# Mutating a minibinder against glutamyl-tRNA amidotransferase

Target, bacterial glutamyl-tRNA amidotransferase (possibly a single domain): MLLDKIQTQMTQALKNRDAVRLETLRFLLSAIRYQAIDKYGAGSETKVTDDDVITVVKKQVKTHQEAIDLYQKAGRDDLAGRESQQLAILVTFLPAQMDDQKLRDLLSPIIKSGETDFGAAMGQAMKLVAGRASGERVSTLVTQMIKGK

Starting minibinder: MTVRERFRAFIRENVGPVYPELADELIEEGEADPSLDDDPDAYSRFFARSGLFRLKVIKGKLAEEDPNSEAARQAEAAVDRYKEAIVEWVAAQ

All structures and effects on binding reported here were computed, not measured.

## Binder helix 3, positions 53 and 48

Predicted affinity after F53L: essentially unchanged. The binder's F53 had rested against target F27, A31 and Q60, whereas the smaller leucine found no steady partner. The contacts did not explain why this cost so little. The starting design remained the parent sequence.

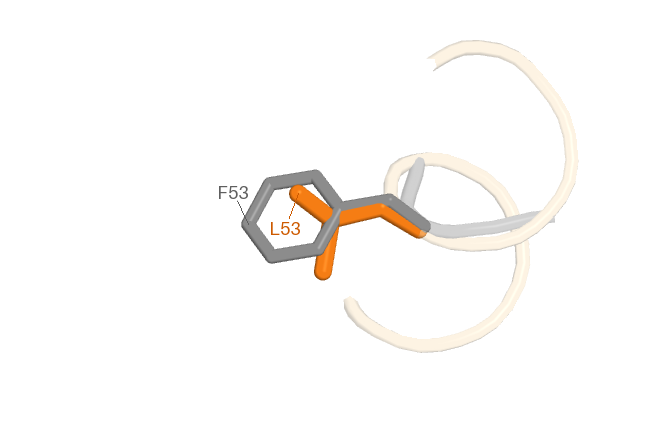
F53L, with the old binder overlaid on the new pose and no target residue near enough to draw; close-ups show old side chains gray, new ones orange and target residues blue. In every panel, a dashed line is a polar contact in that particular model; the discussion ignores those that don't recur across predictions.

With A48M, the modelled association seemed to hold. The binder's alanine had only grazed target T63, A67 and Y71, and methionine reached T63, E66 and A67. Binder K56, K83 and V87 lost some packing, perhaps offsetting that gain. The mutation was not kept.

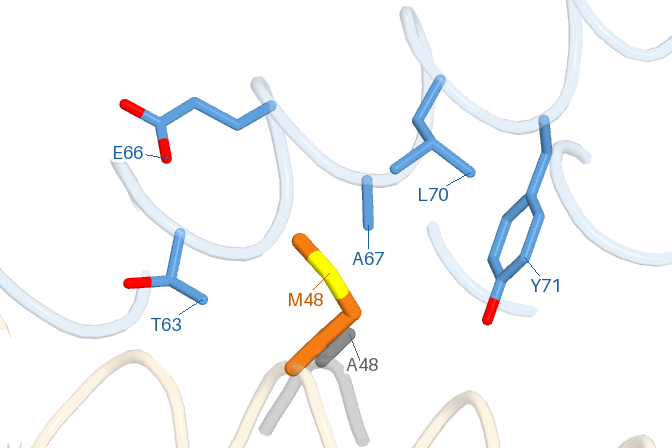
A48M with target T63, E66, A67, L70 and Y71.

Introducing A48Y gave a decline in predicted binding. Tyrosine packed against target T63 and A67, but the backbone of binder S44 lost its hydrogen bond to target Y71, although other contacts formed. A rigid ring may have been harder to accommodate between the helices than flexible methionine.

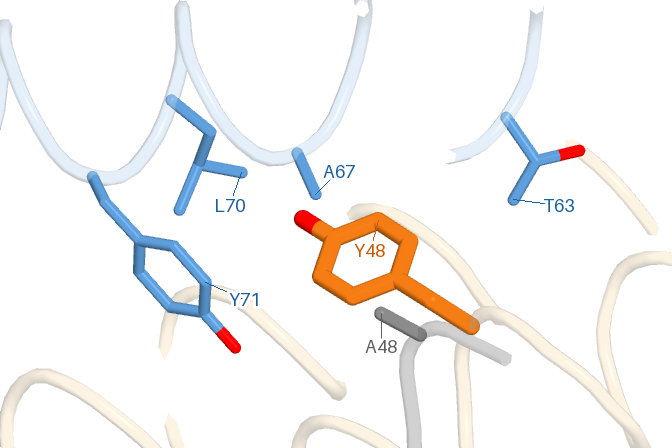
A48Y with target T63, A67, L70 and Y71.

## Binder helix 4, its neighbor at position 48 and the C-terminus

Predicted affinity after V90R: sharply reduced. The binder's V90 had nestled among target Y71, A74, R76 and L79, with its backbone hydrogen-bonded to R76. The mutant could not be placed reliably on the target. A long, positive side chain probably suited neither this largely nonpolar site nor the neighboring arginine.

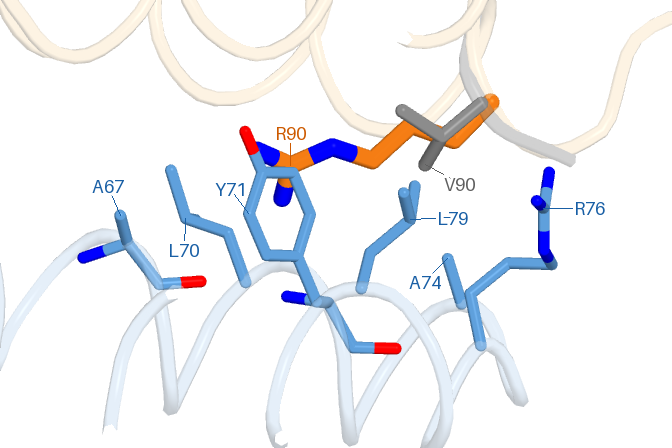
V90R overlaid on the earlier design's pose, with target Y71, A74, R76 and L79.

With A48V, the modelled association seemed to improve. Valine turned alanine's glancing contact into packing against target A67, and binder S44 gained a hydrogen bond to target Y71. That bond had also appeared with methionine and tyrosine, so the likelier advantage was that compact valine filled the gap without disturbing its neighbors. This mutant became the parent sequence.

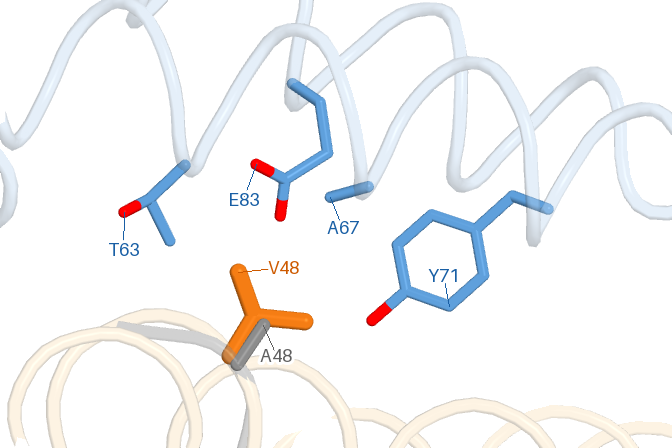
A48V with target T63, A67, Y71 and E83.

Introducing A72Y lowered predicted binding. Neither residue at this helix 4 position made steady contact with the target. Elsewhere, binder S44 lost packing and a hydrogen bond with target Y71, and binder K56 no longer packed against target E66. Any effect was presumably indirect, and the mutant was set aside.

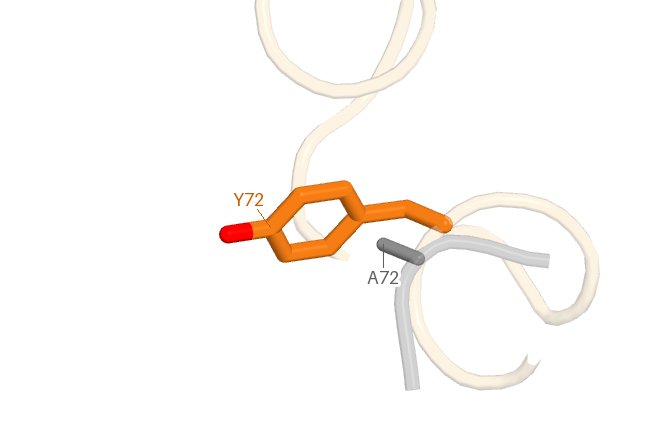
A72Y, with no target residue near enough to draw.

Predicted affinity after Q93N: about the same. The binder's terminal glutamine had only brushed target R76, and the shorter asparagine had no lasting contact. There was apparently little to lose here, and the parent sequence stayed as it was.

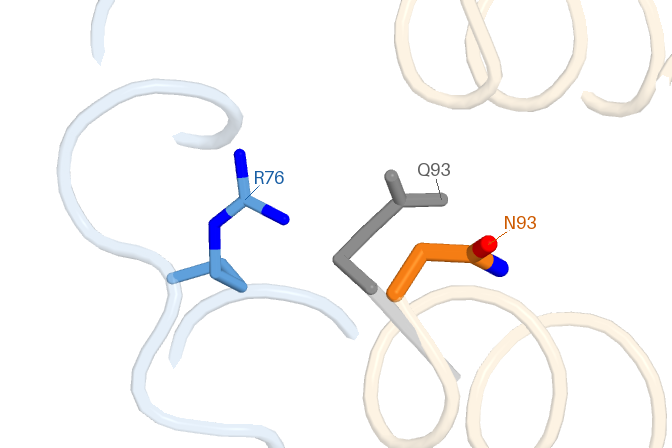
Q93N with target R76.

## The face of binder helix 3 and the loop before it

With R49Y, L52N, F53Y and K56E together, the modelled association seemed to deteriorate. Binder Y49 traded arginine's salt bridge with target E23 for hydrogen bonds to target H64, E83 and Q86. Binder Y53 still lay against target A31 and K59, but N52 gave up leucine's packing on target T63. Binder E56 replaced a salt bridge to target E66 with like charges side by side. That repulsion may have outweighed the new bonds, though no mutation was tested alone.

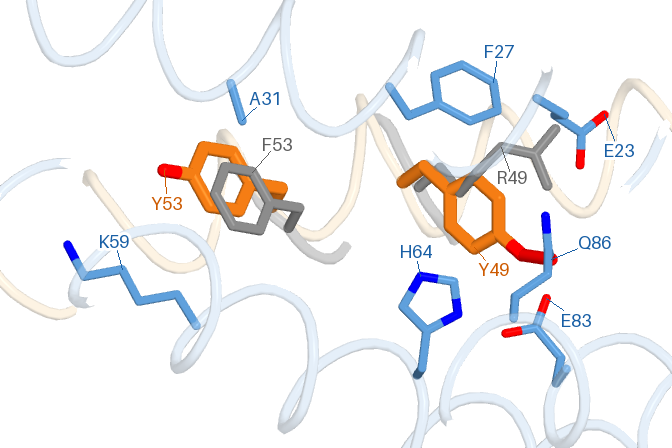
R49Y and F53Y with target E23, F27, A31, K59, H64, E83 and Q86.

Introducing D33L, R45E, L52S and F53H brought a large decline in predicted binding. Binder R45 had formed a salt bridge with target E23, whereas glutamate put a negative charge near target E23 and E83. Binder S52 and H53 lost the packing of their predecessors, and L33 lost aspartate's faint contact with target R26 and F27. Charge reversal and lost nonpolar contact were both plausible causes.

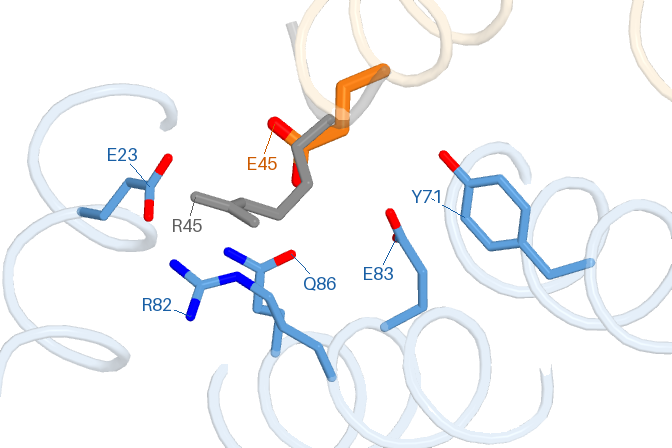
R45E with target E23, Y71, R82, E83 and Q86.

Predicted affinity after D37E: effectively unchanged. This binder loop residue had no steady target contact in either form, and the mutation preserved its charge. It was not carried forward.

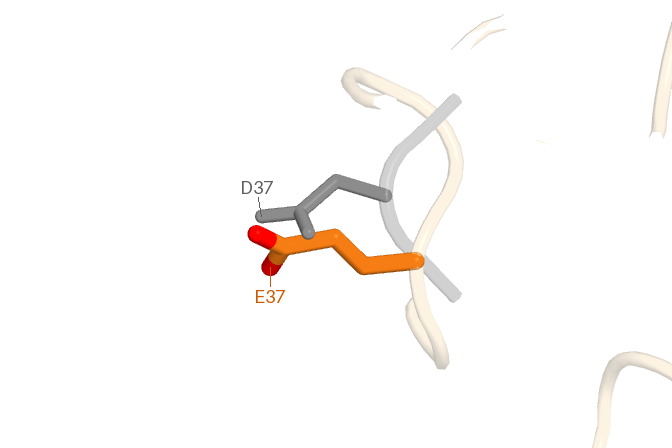
D37E, with no target residue near enough to draw.

With S35T, S44A, R49G and A72Y together, the modelled association seemed to improve. Binder G49 gave up arginine's contacts with target E23 and F27 but made a backbone hydrogen bond to target Q60. Binder A44 kept the backbone bond to target Y71 while losing serine's other contacts there. Neither T35 nor Y72 of the binder engaged the target steadily, and S35 had only grazed target R26.

Meanwhile, binder E29 gained a hydrogen bond to target S30, and binder R45 and F46 packed against target E23 and F27, respectively. Removing the long arginine may have let helix 3 settle closer, but no single mutation could be credited. All four entered the parent sequence, including A72Y, which had been unfavorable alone.

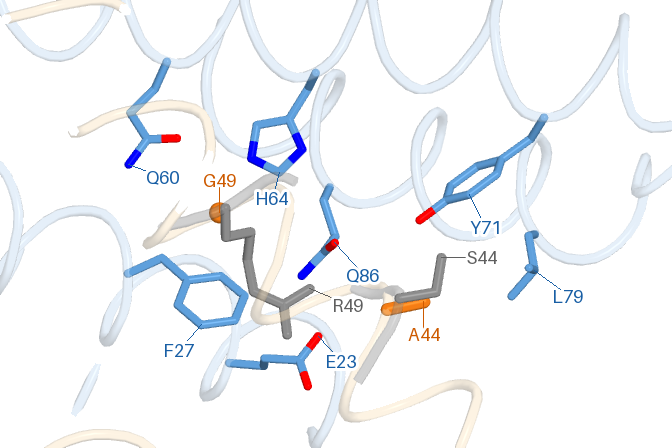
R49G and S44A with target E23, F27, Q60, H64 and Y71.

Introducing D33K, A44S, L52V and K56R caused a steep fall in predicted binding. Binder D33 formed a salt bridge with target R26 in the parent sequence, and lysine abolished it. Binder R56 kept the bridge to target E66 but approached the positive target K62. Binder V52 still packed against target T63, and S44 regained its contacts with target Y71. The two electrostatic changes were the most evident suspects, though neither was isolated.

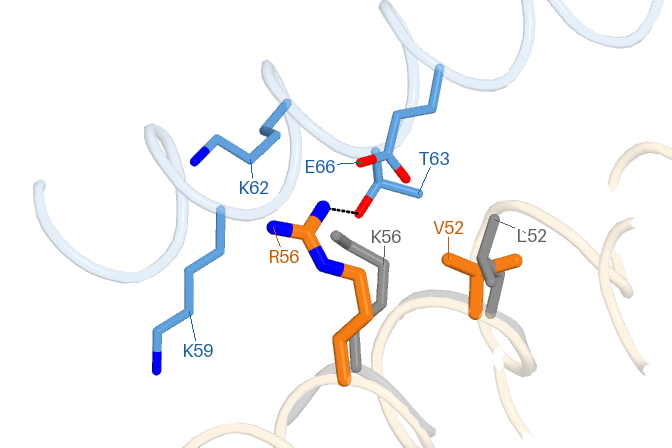
K56R and L52V with target K59, K62, T63 and E66.

Predicted affinity after D41E, R45N, V48Q and F53D: greatly reduced. The original binder residues had supplied salt bridges to target R76 and E23, along with packing against target A67, A31, V56, K59 and Q60. No dependable pose emerged for the mutant, so its contacts could not be read. Making positions 48 and 53 polar while removing the charge at 45 may have stripped away too much support.

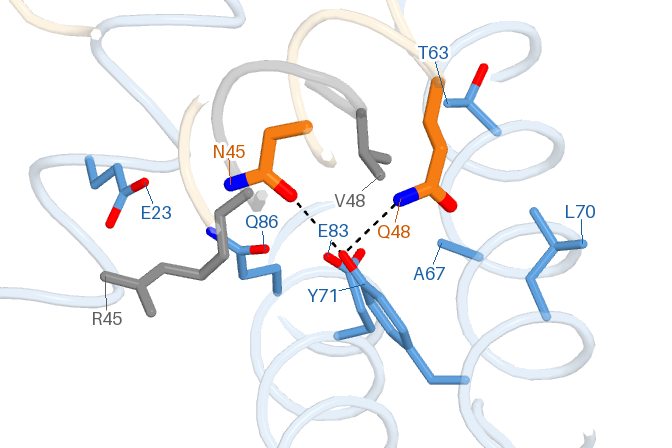
R45N and V48Q with target E23, T63, A67, L70 and Y71.

With F53E alone, the modelled association seemed to deteriorate severely. The binder's phenylalanine had lain against target A31, V56, K59 and Q60, while glutamate only skimmed target T63. The pose shifted, and binder E29, D33 and A44 lost their polar links to target S30, R26 and Y71. Since leucine had been tolerated in the starting design, introducing a charge at this nonpolar patch probably mattered more than losing the ring.

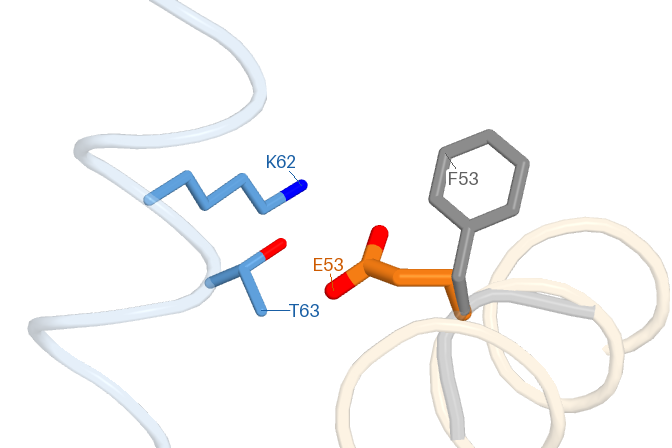
F53E, with the old binder overlaid on the new pose, beside target K62 and T63.

## The flanks, near target Y34, D38 and L70

Introducing K61R gave no appreciable shift in predicted binding. Both binder side chains formed a salt bridge with target D38, so either positive residue seemed adequate. Binder R54 also gained a hydrogen bond to target S30, without evident benefit. Lysine was retained.

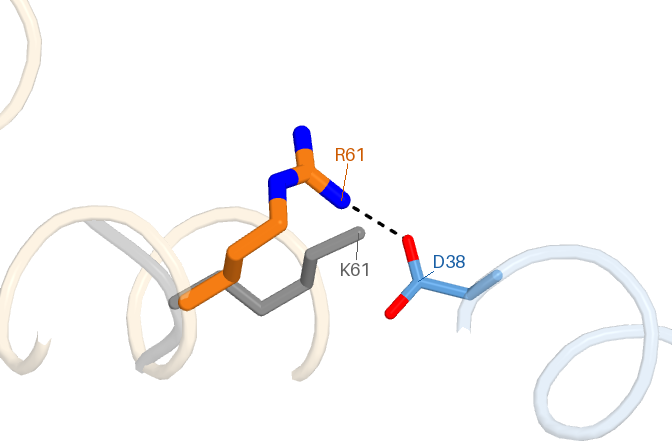
K61R with target D38.

Predicted affinity after R54L: about the same. The binder's arginine had both packed against and hydrogen-bonded to target Y34. Leucine kept only the packing, suggesting that the hydrogen bond added little. The parent sequence kept its arginine.

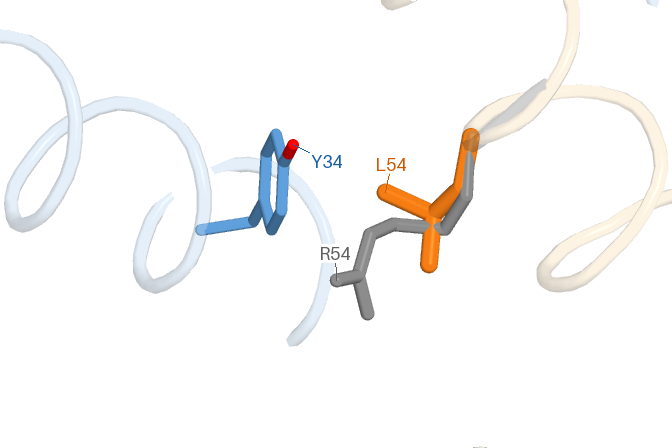
R54L with target Y34.

With E29N, F53Q, R54Y and K83M together, the modelled association seemed to weaken greatly. Binder N29 lost the hydrogen bond to target S30, while Y54 bonded to S30 instead of Y34 and still packed on the latter. Binder Q53 hydrogen-bonded to target T63 but left target A31, V56 and K59. Binder M83 stayed against target L70 without lysine's salt bridge to target E66. The result echoed the other polar replacements of F53, although the lost bridge could also have contributed.

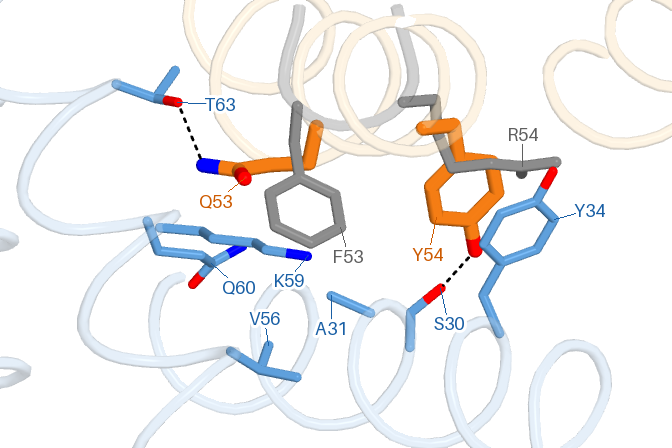
F53Q and R54Y with target S30, A31, Y34, V56, K59, Q60 and T63.

Introducing V87A produced no real shift in predicted binding. Alanine packed against target L70 as the binder's valine had, and binder I86 joined that contact, perhaps making up for the smaller side chain. The mutation was not kept.

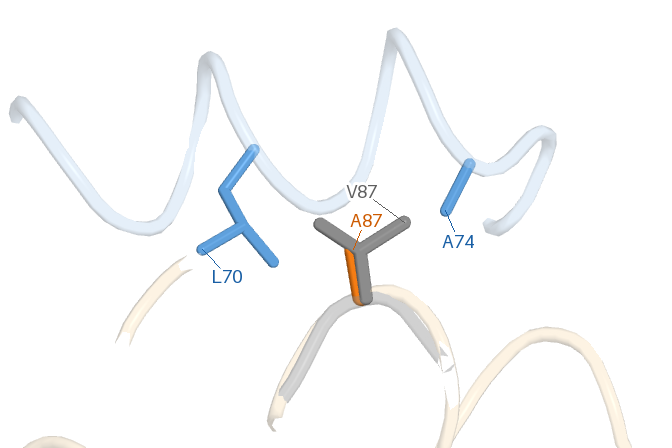
V87A with target L70 and A74.

## The interface as a whole

The best design carried S35T, S44A, A48V, R49G and A72Y. Its interface was modelled with confidence, and its predicted binding was far better than that of the starting design.

Final minibinder: MTVRERFRAFIRENVGPVYPELADELIEEGEADPTLDDDPDAYARFFVGSGLFRLKVIKGKLAEEDPNSEAYRQAEAAVDRYKEAIVEWVAAQ

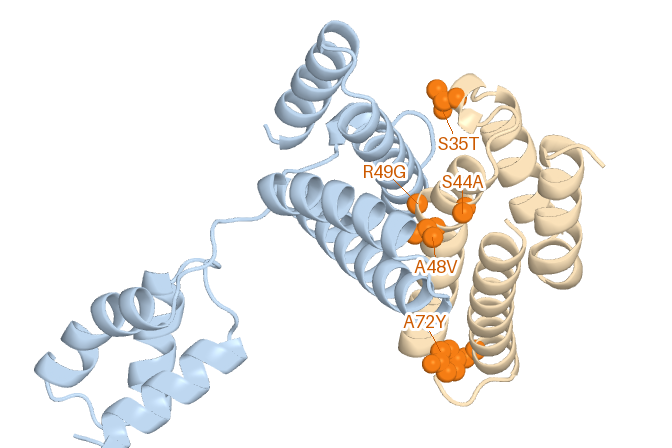
The final complex, with the target pale blue, the binder pale orange and side chains that differ from the start as orange spheres.

The predictions favored a binder whose helices 3 and 4 presented well-fitted nonpolar side chains. These were a compact valine at 48 against target A67, phenylalanine at 53 against target A31, V56, K59 and Q60, and valine at 90 among target Y71, R76 and L79. Binder L52 covered target T63. Alanine at 44 and glycine at 49 made backbone hydrogen bonds to target Y71 and Q60, although they were favored only as part of a combination.

Around this core, the preferred design matched the target's charges. Acidic binder residues at 33 and 41 faced target R26 and R76, while basic ones faced target E23 (from 45), E66 (from 56 and 83) and D38 (from 61). Binder positions 37, 54, 61, 87 and 93 tolerated the single mutations tried.

The predictions argued against tyrosine at 48, arginine at 90 and glutamate at 53. Less directly, since the evidence came from combined mutants, they also disfavored other polar residues at 52 and 53 and charge reversals at 33, 45 and 56.